# Side-chain edits in a minibinder against an anti-sigma factor antagonist

The target is an anti-sigma factor antagonist from Actinomycetes, possibly a single domain of the full protein. Its site is a largely hydrophobic helical surface bordered by loops and charged residues. The binder is a three-helix miniprotein of 65 residues.

Target sequence: MTHTDGAARPDRLSITTDTVDDVRVVAARGEIDYSNRDRFAQALLPPGTTAPPRTVLDLTGVTFMDSTGLNALIAAHLAATRTEGWLRLVCPQGPVLRVIQLVGVDAAVGCHPTLHHALRA

Starting binder: PTEEERLRAEAAEINEDFERRVREARARAGSDEETGEAYSRHYDEARRRAERDPRLLEHWEGYMR

The predicted pose of the binder on its target:
């Protein structure tokens, strides 16, 4: 007997967006995978078209990121660079950091120990 | 070795092979985008290998969490 199958699985990803001194701060918590990658990618899209995007992606609360999450991050970095903006990271921990280092994204984007450091980089 | 020990060893082999293949692809890649695509391919390959047994998959996914 399965229990009520109409209940959605708990949402495993929480995203908040804020602005600090014209820098968009996107904080993600939980797991990033194919089931929520569009929401993650959408959150990374820069608002507006008239100013170089400046974004800090805070990954400190992310406990899992598969290939789709990584590709969304790479795409956001390239898009920001193309328009003379930037994307900076607050470092994830554990296996997520290992993935970022394995692929070399930390060298390309910049990984910072805290939000404060990322904002002042 | 116990069945659990064999499964852990196999998961470790899958993960070591996966990471090696990503490093090799990164060394040859001309861009971060190419490296990300290779990561996706080798991630999917490793997952398919692990999916042969739910316990093996659980052990391999442990390297990802």
């Amino acid at each position: 007997m399965t229990h009520t199958d109409g209940a959605a699985r708990p949402d495993r990803l929480s995203i908040t967006t804020d602005t600090v001194d014209d820098v968009r701060v996107v904080a993600a918590r939980g797991e990033i995978d194919y089931s929520n990658r569009d929401r993650f990618a959408q959150a990374l899209l820069p608002p507006g078209t008239t100013a170089p995007p400046r974004t800090v992606l805070d990954l400190t609360g992310v406990t899992f990121m598969d290939s789709t999450g990584l590709n969304a991050l790479i795409a956001a970095h390239l898009a920001a660079t193309r328009t003379e903006g930037w994307l900076r990271l607050v470092c994830p921990q554990g296996p997520v950091l290992r993935v970022i280092q394995l692929v070399g994204v930390d060298a390309a984007v910049g990984c910072h120990p805290t939000l404060h450091h990322a904002l002042r980089a | 070795p116990t069945e659990e020990e064999r499964l852990r060893a196999e998961a470790a082999e899958i993960n070591e092979d996966f990471e090696r293949r990503v490093r090799e692809a990164r060394a040859r890649a001309g861009s971060d985008e190419e490296t990300g695509e290779a990561y996706s391919r080798h991630y999917d390959e490793a997952r398919r290998r692990a999916e042969r047994d739910p316990r093996l998959l659980e052990h391999w996914e442990g390297y990802m969490r």

The site includes target Ser67, Leu70, Asn71 and Ile74 on one helical stretch, Arg98, Val99, Gln101, Leu102 and Val103 on another, and Glu31 and Phe64 in loops. All structures and outcomes here come from computation, not from measurement. Each variant makes one edit to the incumbent, the best binder so far.

## 1. Met64→Phe

Binder Met64, in helix 3, rests against target Phe64. With phenylalanine in its place, the variant is predicted to roughly match the incumbent, and the edit is not kept. The new ring meets the same target residue, which suggests that one hydrophobic contact simply replaces another.

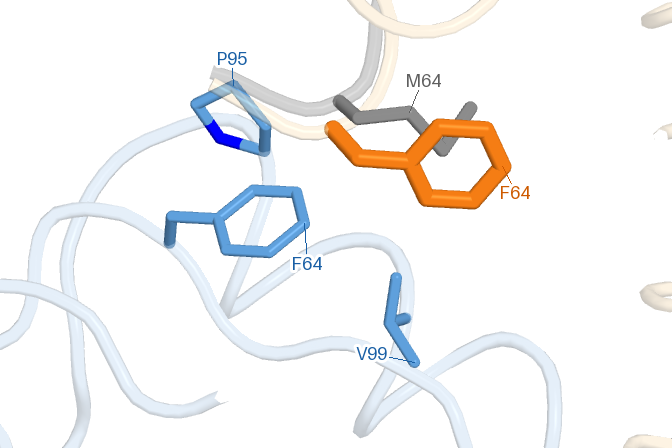
Met64→Phe beside target Phe64, Pro95 and Val99, with the old side chain gray, the new one orange and target residues blue. Dashes in these pictures mark polar contacts in a single prediction; only those that persist from model to model count as bonds in the text.

## 2. Gly36→Leu

Binder Gly36, in helix 2, only grazes target Asn71 and Ile74. The predicted outcome of Gly36→Leu is a large improvement, and this variant becomes the incumbent. Leu36 sits against target Leu70, Asn71 and Ile74. Binder Tyr39 gains contact with target Leu102, while binder Ser40 loses its hydrogen bond to target Asn71. Leucine probably fills space that glycine leaves empty, and may also stabilize the helix.

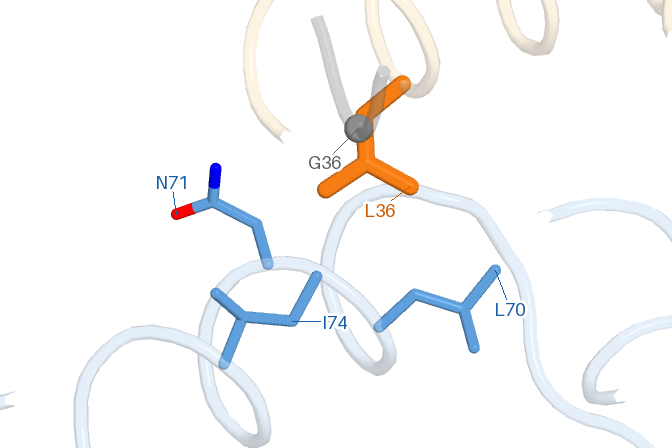
Gly36→Leu with target Leu70, Asn71 and Ile74.

## 3. Arg65→Glu

The binder's C-terminal Arg65 forms a salt bridge with target Glu31 and lies against target Phe64. Arg65→Glu is expected to weaken binding greatly and is dropped. The variant cannot be placed reliably on the target. Charge reversal plausibly turns the attraction to target Glu31 into repulsion.

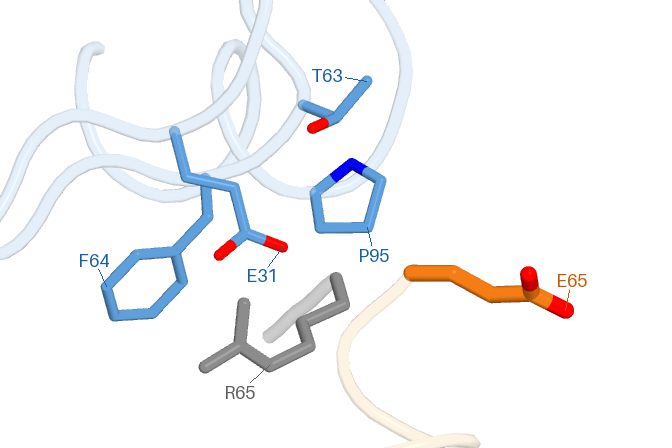
Arg65→Glu overlaid on the incumbent's pose, with target Glu31, Thr63, Phe64 and Pro95.

## 4. Arg23→Trp

Binder Arg23, in helix 1, contacts target Leu102. If the binder takes on tryptophan here, its predicted engagement is severely impaired, so arginine stays. No dependable bound arrangement emerges. A broad, rigid indole may not fit where arginine's flexible chain can bend around the target leucine.

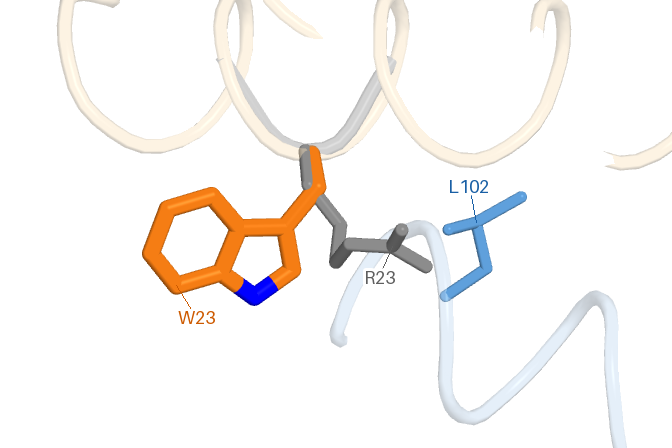
Arg23→Trp overlaid on the incumbent's pose, beside target Leu102.

## 5. Arg65→Tyr

Tyrosine replaces binder Arg65, the partner of target Glu31 and Phe64. Incorporating it is predicted to reduce affinity sharply, and the incumbent stands. The binder's placement is uncertain. Although tyrosine could in principle pair with an aromatic neighbor, it cannot form a salt bridge, which may explain the loss.

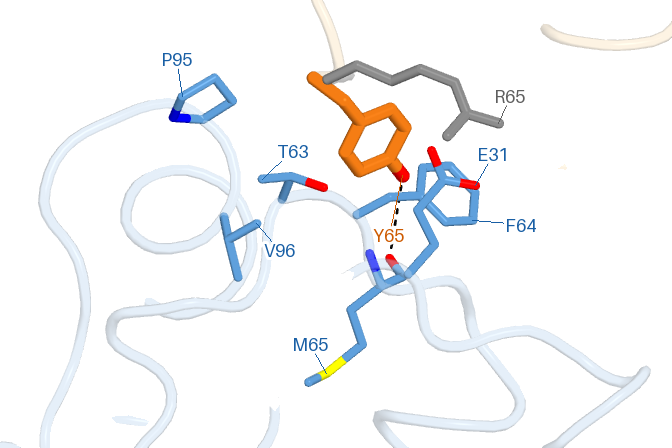
Arg65→Tyr with nearby target residues, including Glu31, Phe64 and Pro95.

## 6. Arg26→Leu

Binder Arg26, in helix 1, hydrogen-bonds to the backbone of target Gln101 and Leu102 and leans on target Val103. The leucine variant is computed to underperform the incumbent by a wide margin and is set aside. Its bound geometry is unresolved. Leucine's side chain donates no hydrogen bonds, so the edit probably removes an anchor to the target backbone.

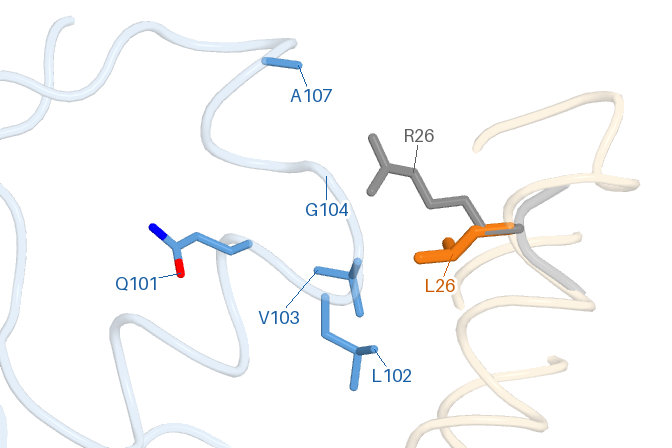
Arg26→Leu overlaid on the incumbent's pose, near target Gln101, Leu102 and Val103.

## 7. Val22→Leu

Binder Val22, in helix 1, abuts target Leu102. The modelled outcome of Val22→Leu is a large loss of engagement, and valine is retained. The binder docks differently, with Leu22 just brushing target Arg98. The original packing may be too close to accept a longer side chain, even a hydrophobic one.

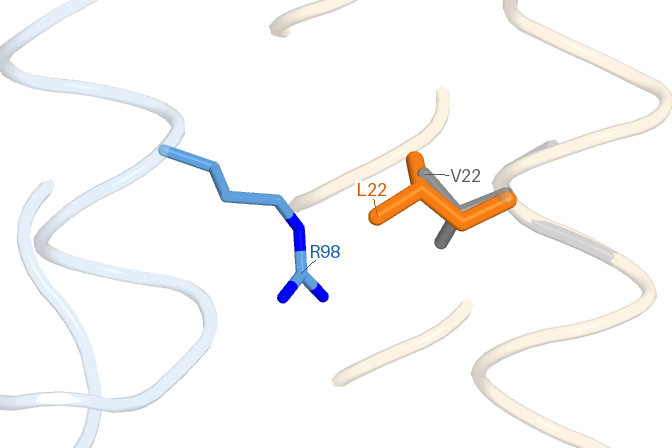
Val22→Leu near target Arg98, with the incumbent superposed on the variant's pose.

## 8. Arg26→Asn

Asparagine replaces binder Arg26, which reaches the backbone of target Gln101 and Leu102. The edit is expected to weaken binding markedly and is not carried forward. No trustworthy pose is obtained. Asparagine can donate hydrogen bonds but, like leucine, is shorter than arginine and uncharged, so reach or charge seems to matter here.

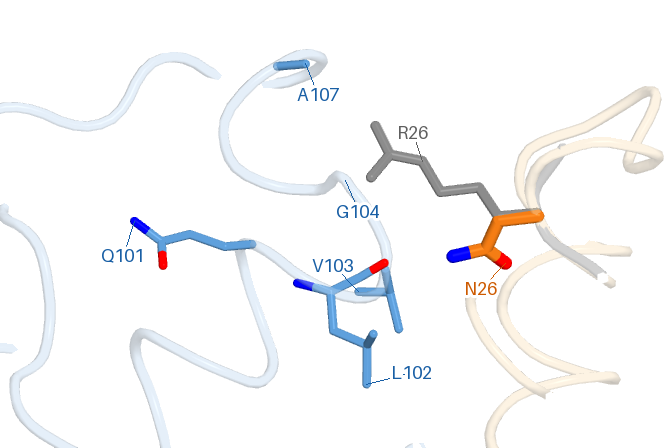
Arg26→Asn overlaid on the incumbent's pose, near target Gln101, Leu102 and Val103.

## 9. Val22→Asp

Aspartate replaces binder Val22 next to target Leu102. With this edit, modelled engagement is strongly impaired, and the incumbent remains. The binder adopts another pose, in which Asp22 has no consistent target partner. Burying a carboxylate against leucine is probably costly. Together with Val22→Leu, this suggests a need for a side chain both compact and nonpolar.

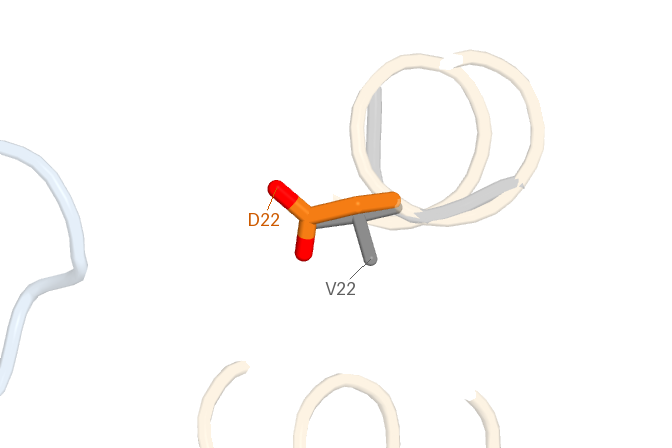
Val22→Asp with the incumbent superposed on the variant's pose and no target residue near enough to draw.

## 10. Ala27→Glu

Binder Ala27, in helix 1, makes no lasting contact with the target. Incorporating glutamate is predicted to reduce affinity greatly, so alanine is kept. Glu27 also lacks a stable partner, and binder Tyr39 loses its contact with target Leu102. These contacts do not explain so large an effect, which may be indirect.

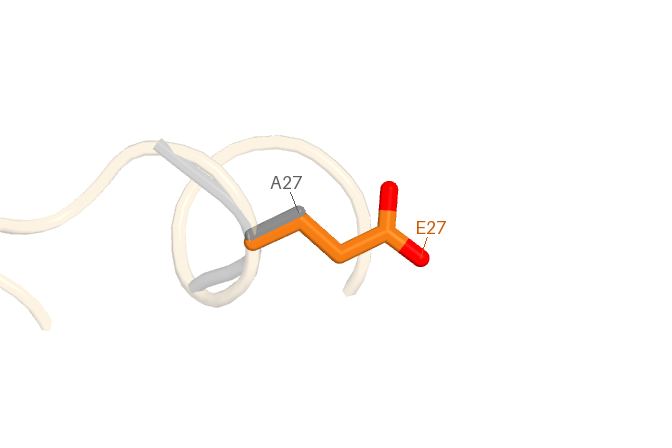
Ala27→Glu with the incumbent superposed on the variant's pose and no target residue in drawing range.

## 11. Asp32→Leu

Binder Asp32, early in helix 2, lies against target Ile74. The leucine variant is predicted to outperform the incumbent and succeeds it, carrying Leu36 along. Leu32 keeps the contact with target Ile74 and adds Val103, Gly104 and Ala108, while binder Leu36 now reaches target Ser67. A hydrocarbon side chain likely suits this nonpolar patch better than a carboxylate, which must shed water to enter it.

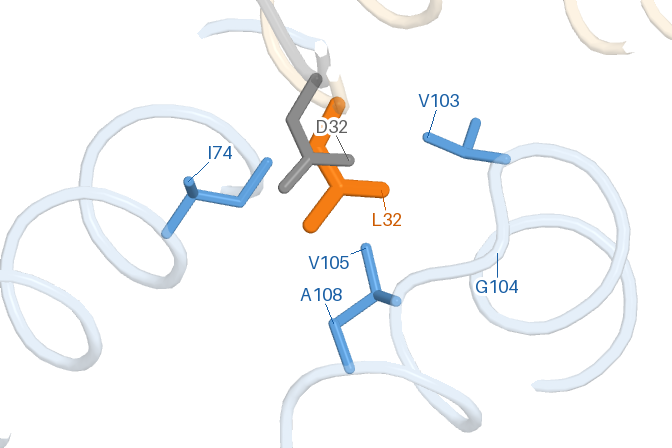
Asp32→Leu among target Ile74, Val103, Gly104, Val105 and Ala108.

## 12. Glu37→Arg

Binder Glu37, in helix 2, has no persistent target partner. The computed outcome of Glu37→Arg is essentially no change, and the edit is not adopted. Arg37 finds no regular partner either, so the position probably faces solvent, where either charge is acceptable.

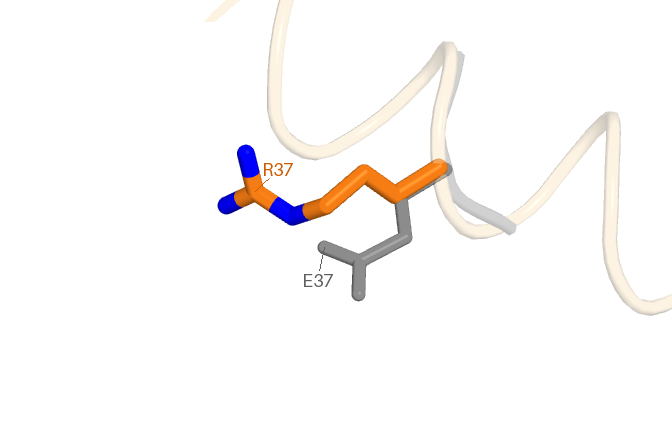
Glu37→Arg, with no target residue close enough to show.

## 13. Arg65→Leu

Leucine replaces binder Arg65, which pairs with target Glu31 and touches target Phe64. The edit is expected to weaken binding severely and is discarded. Leu65 still contacts target Phe64, but the salt bridge is gone, and binder Leu32 loses target Gly104. Since glutamate and tyrosine also fare poorly, positive charge is the likely requirement here.

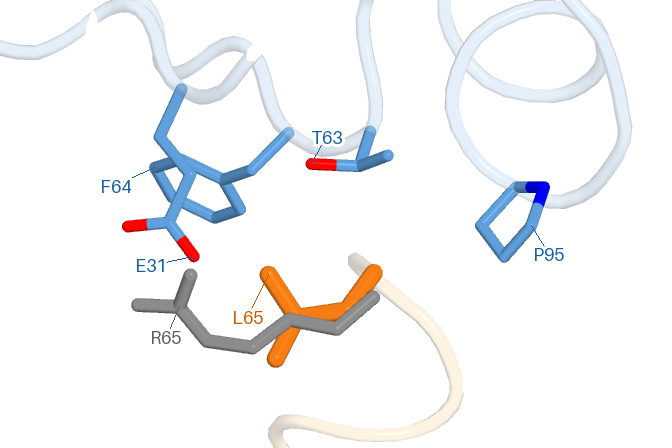
Arg65→Leu with target Glu31, Thr63, Phe64 and Pro95.

## 14. Glu51→Ser

Binder Glu51, late in helix 2, does not consistently touch the target. If the binder takes on serine here, predicted engagement is roughly preserved, and the incumbent is unchanged. Ser51 likewise forms no stable contact, consistent with a position outside the interface.

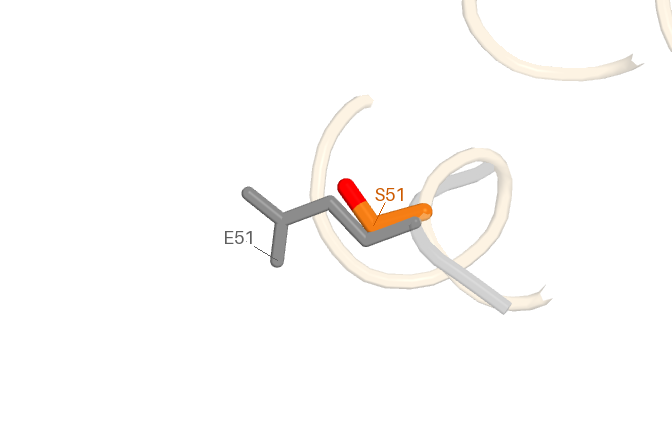
Glu51→Ser, with no target residue near enough to appear.

## 15. Glu19→Leu

Binder Glu19, in helix 1, forms a salt bridge with target Arg98 and rests on target Leu102. Incorporating leucine is predicted to reduce affinity steeply, so glutamate stays. The pose shifts, leaving Leu19 without a steady partner. Binder Arg23, Leu32 and Leu36 lose contact with target Leu102, Val103 and Ser67, respectively, although binder Tyr39 gains target Leu70. The charge pair may help to align the helices over the site.

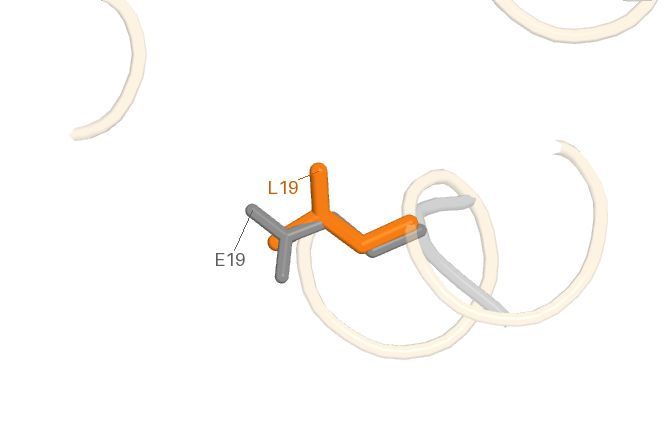
Glu19→Leu with the incumbent superposed on the variant's pose and no target residue close enough to draw.

## 16. Met64→Phe

Phenylalanine again replaces binder Met64 beside target Phe64, now in a binder carrying Leu32 and Leu36. The variant is predicted to outperform the incumbent and takes its place. The ring only skims target Thr63, Phe64, Pro95 and Val99. Binder Phe18 gains contact with target Leu102, whereas binder Arg26 loses its hydrogen bond to that residue's backbone, and binder Leu32 loses target Val103 and Gly104. These mixed changes do not clearly explain the gain. Because the same edit is neutral in variant 1, its benefit may depend on one or both leucines.

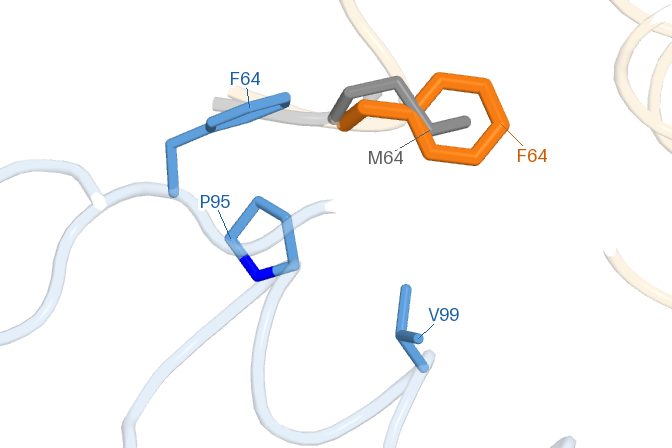
Met64→Phe with target Phe64, Pro95 and Val99.

## The final design and what the target favors

The best design overall combines Gly36→Leu, Asp32→Leu and Met64→Phe. It is predicted to bind far better than the starting binder, and its interface is modelled with confidence.

Final binder: PTEEERLRAEAAEINEDFERRVREARARAGSLEETLEAYSRHYDEARRRAERDPRLLEHWEGYFR

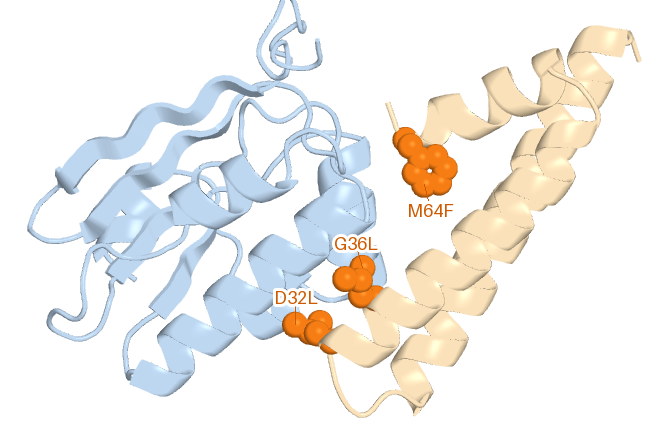
The final complex, with the target pale blue, the binder pale orange and the side chains that differ from the start as orange spheres.

The predictions favor hydrophobic side chains such as leucine at binder positions 32 and 36, facing the patch around target Leu70, Ile74 and Ala108. Target Leu102 is a second focus of packing, surrounded by binder Phe18, Glu19, Val22, Arg23 and Tyr39. Fit appears to matter more than bulk there, with compact valine preferred at position 22 and flexible arginine over tryptophan at 23. Phenylalanine at binder position 64 is favored once both leucines are present.

The predictions also favor long, charged side chains around this core: binder Arg26 for the backbone at target Gln101, and binder Arg65 for target Glu31. Glutamate is preferred over leucine at binder position 19, although its salt bridge to target Arg98 is absent from the final model.

The changes to avoid, by these predictions, are replacing those charged residues, enlarging or charging binder position 22, placing tryptophan at 23, and introducing glutamate at 27 despite its lack of direct contact. Binder positions 37 and 51 appear to tolerate the edits tried, without benefit.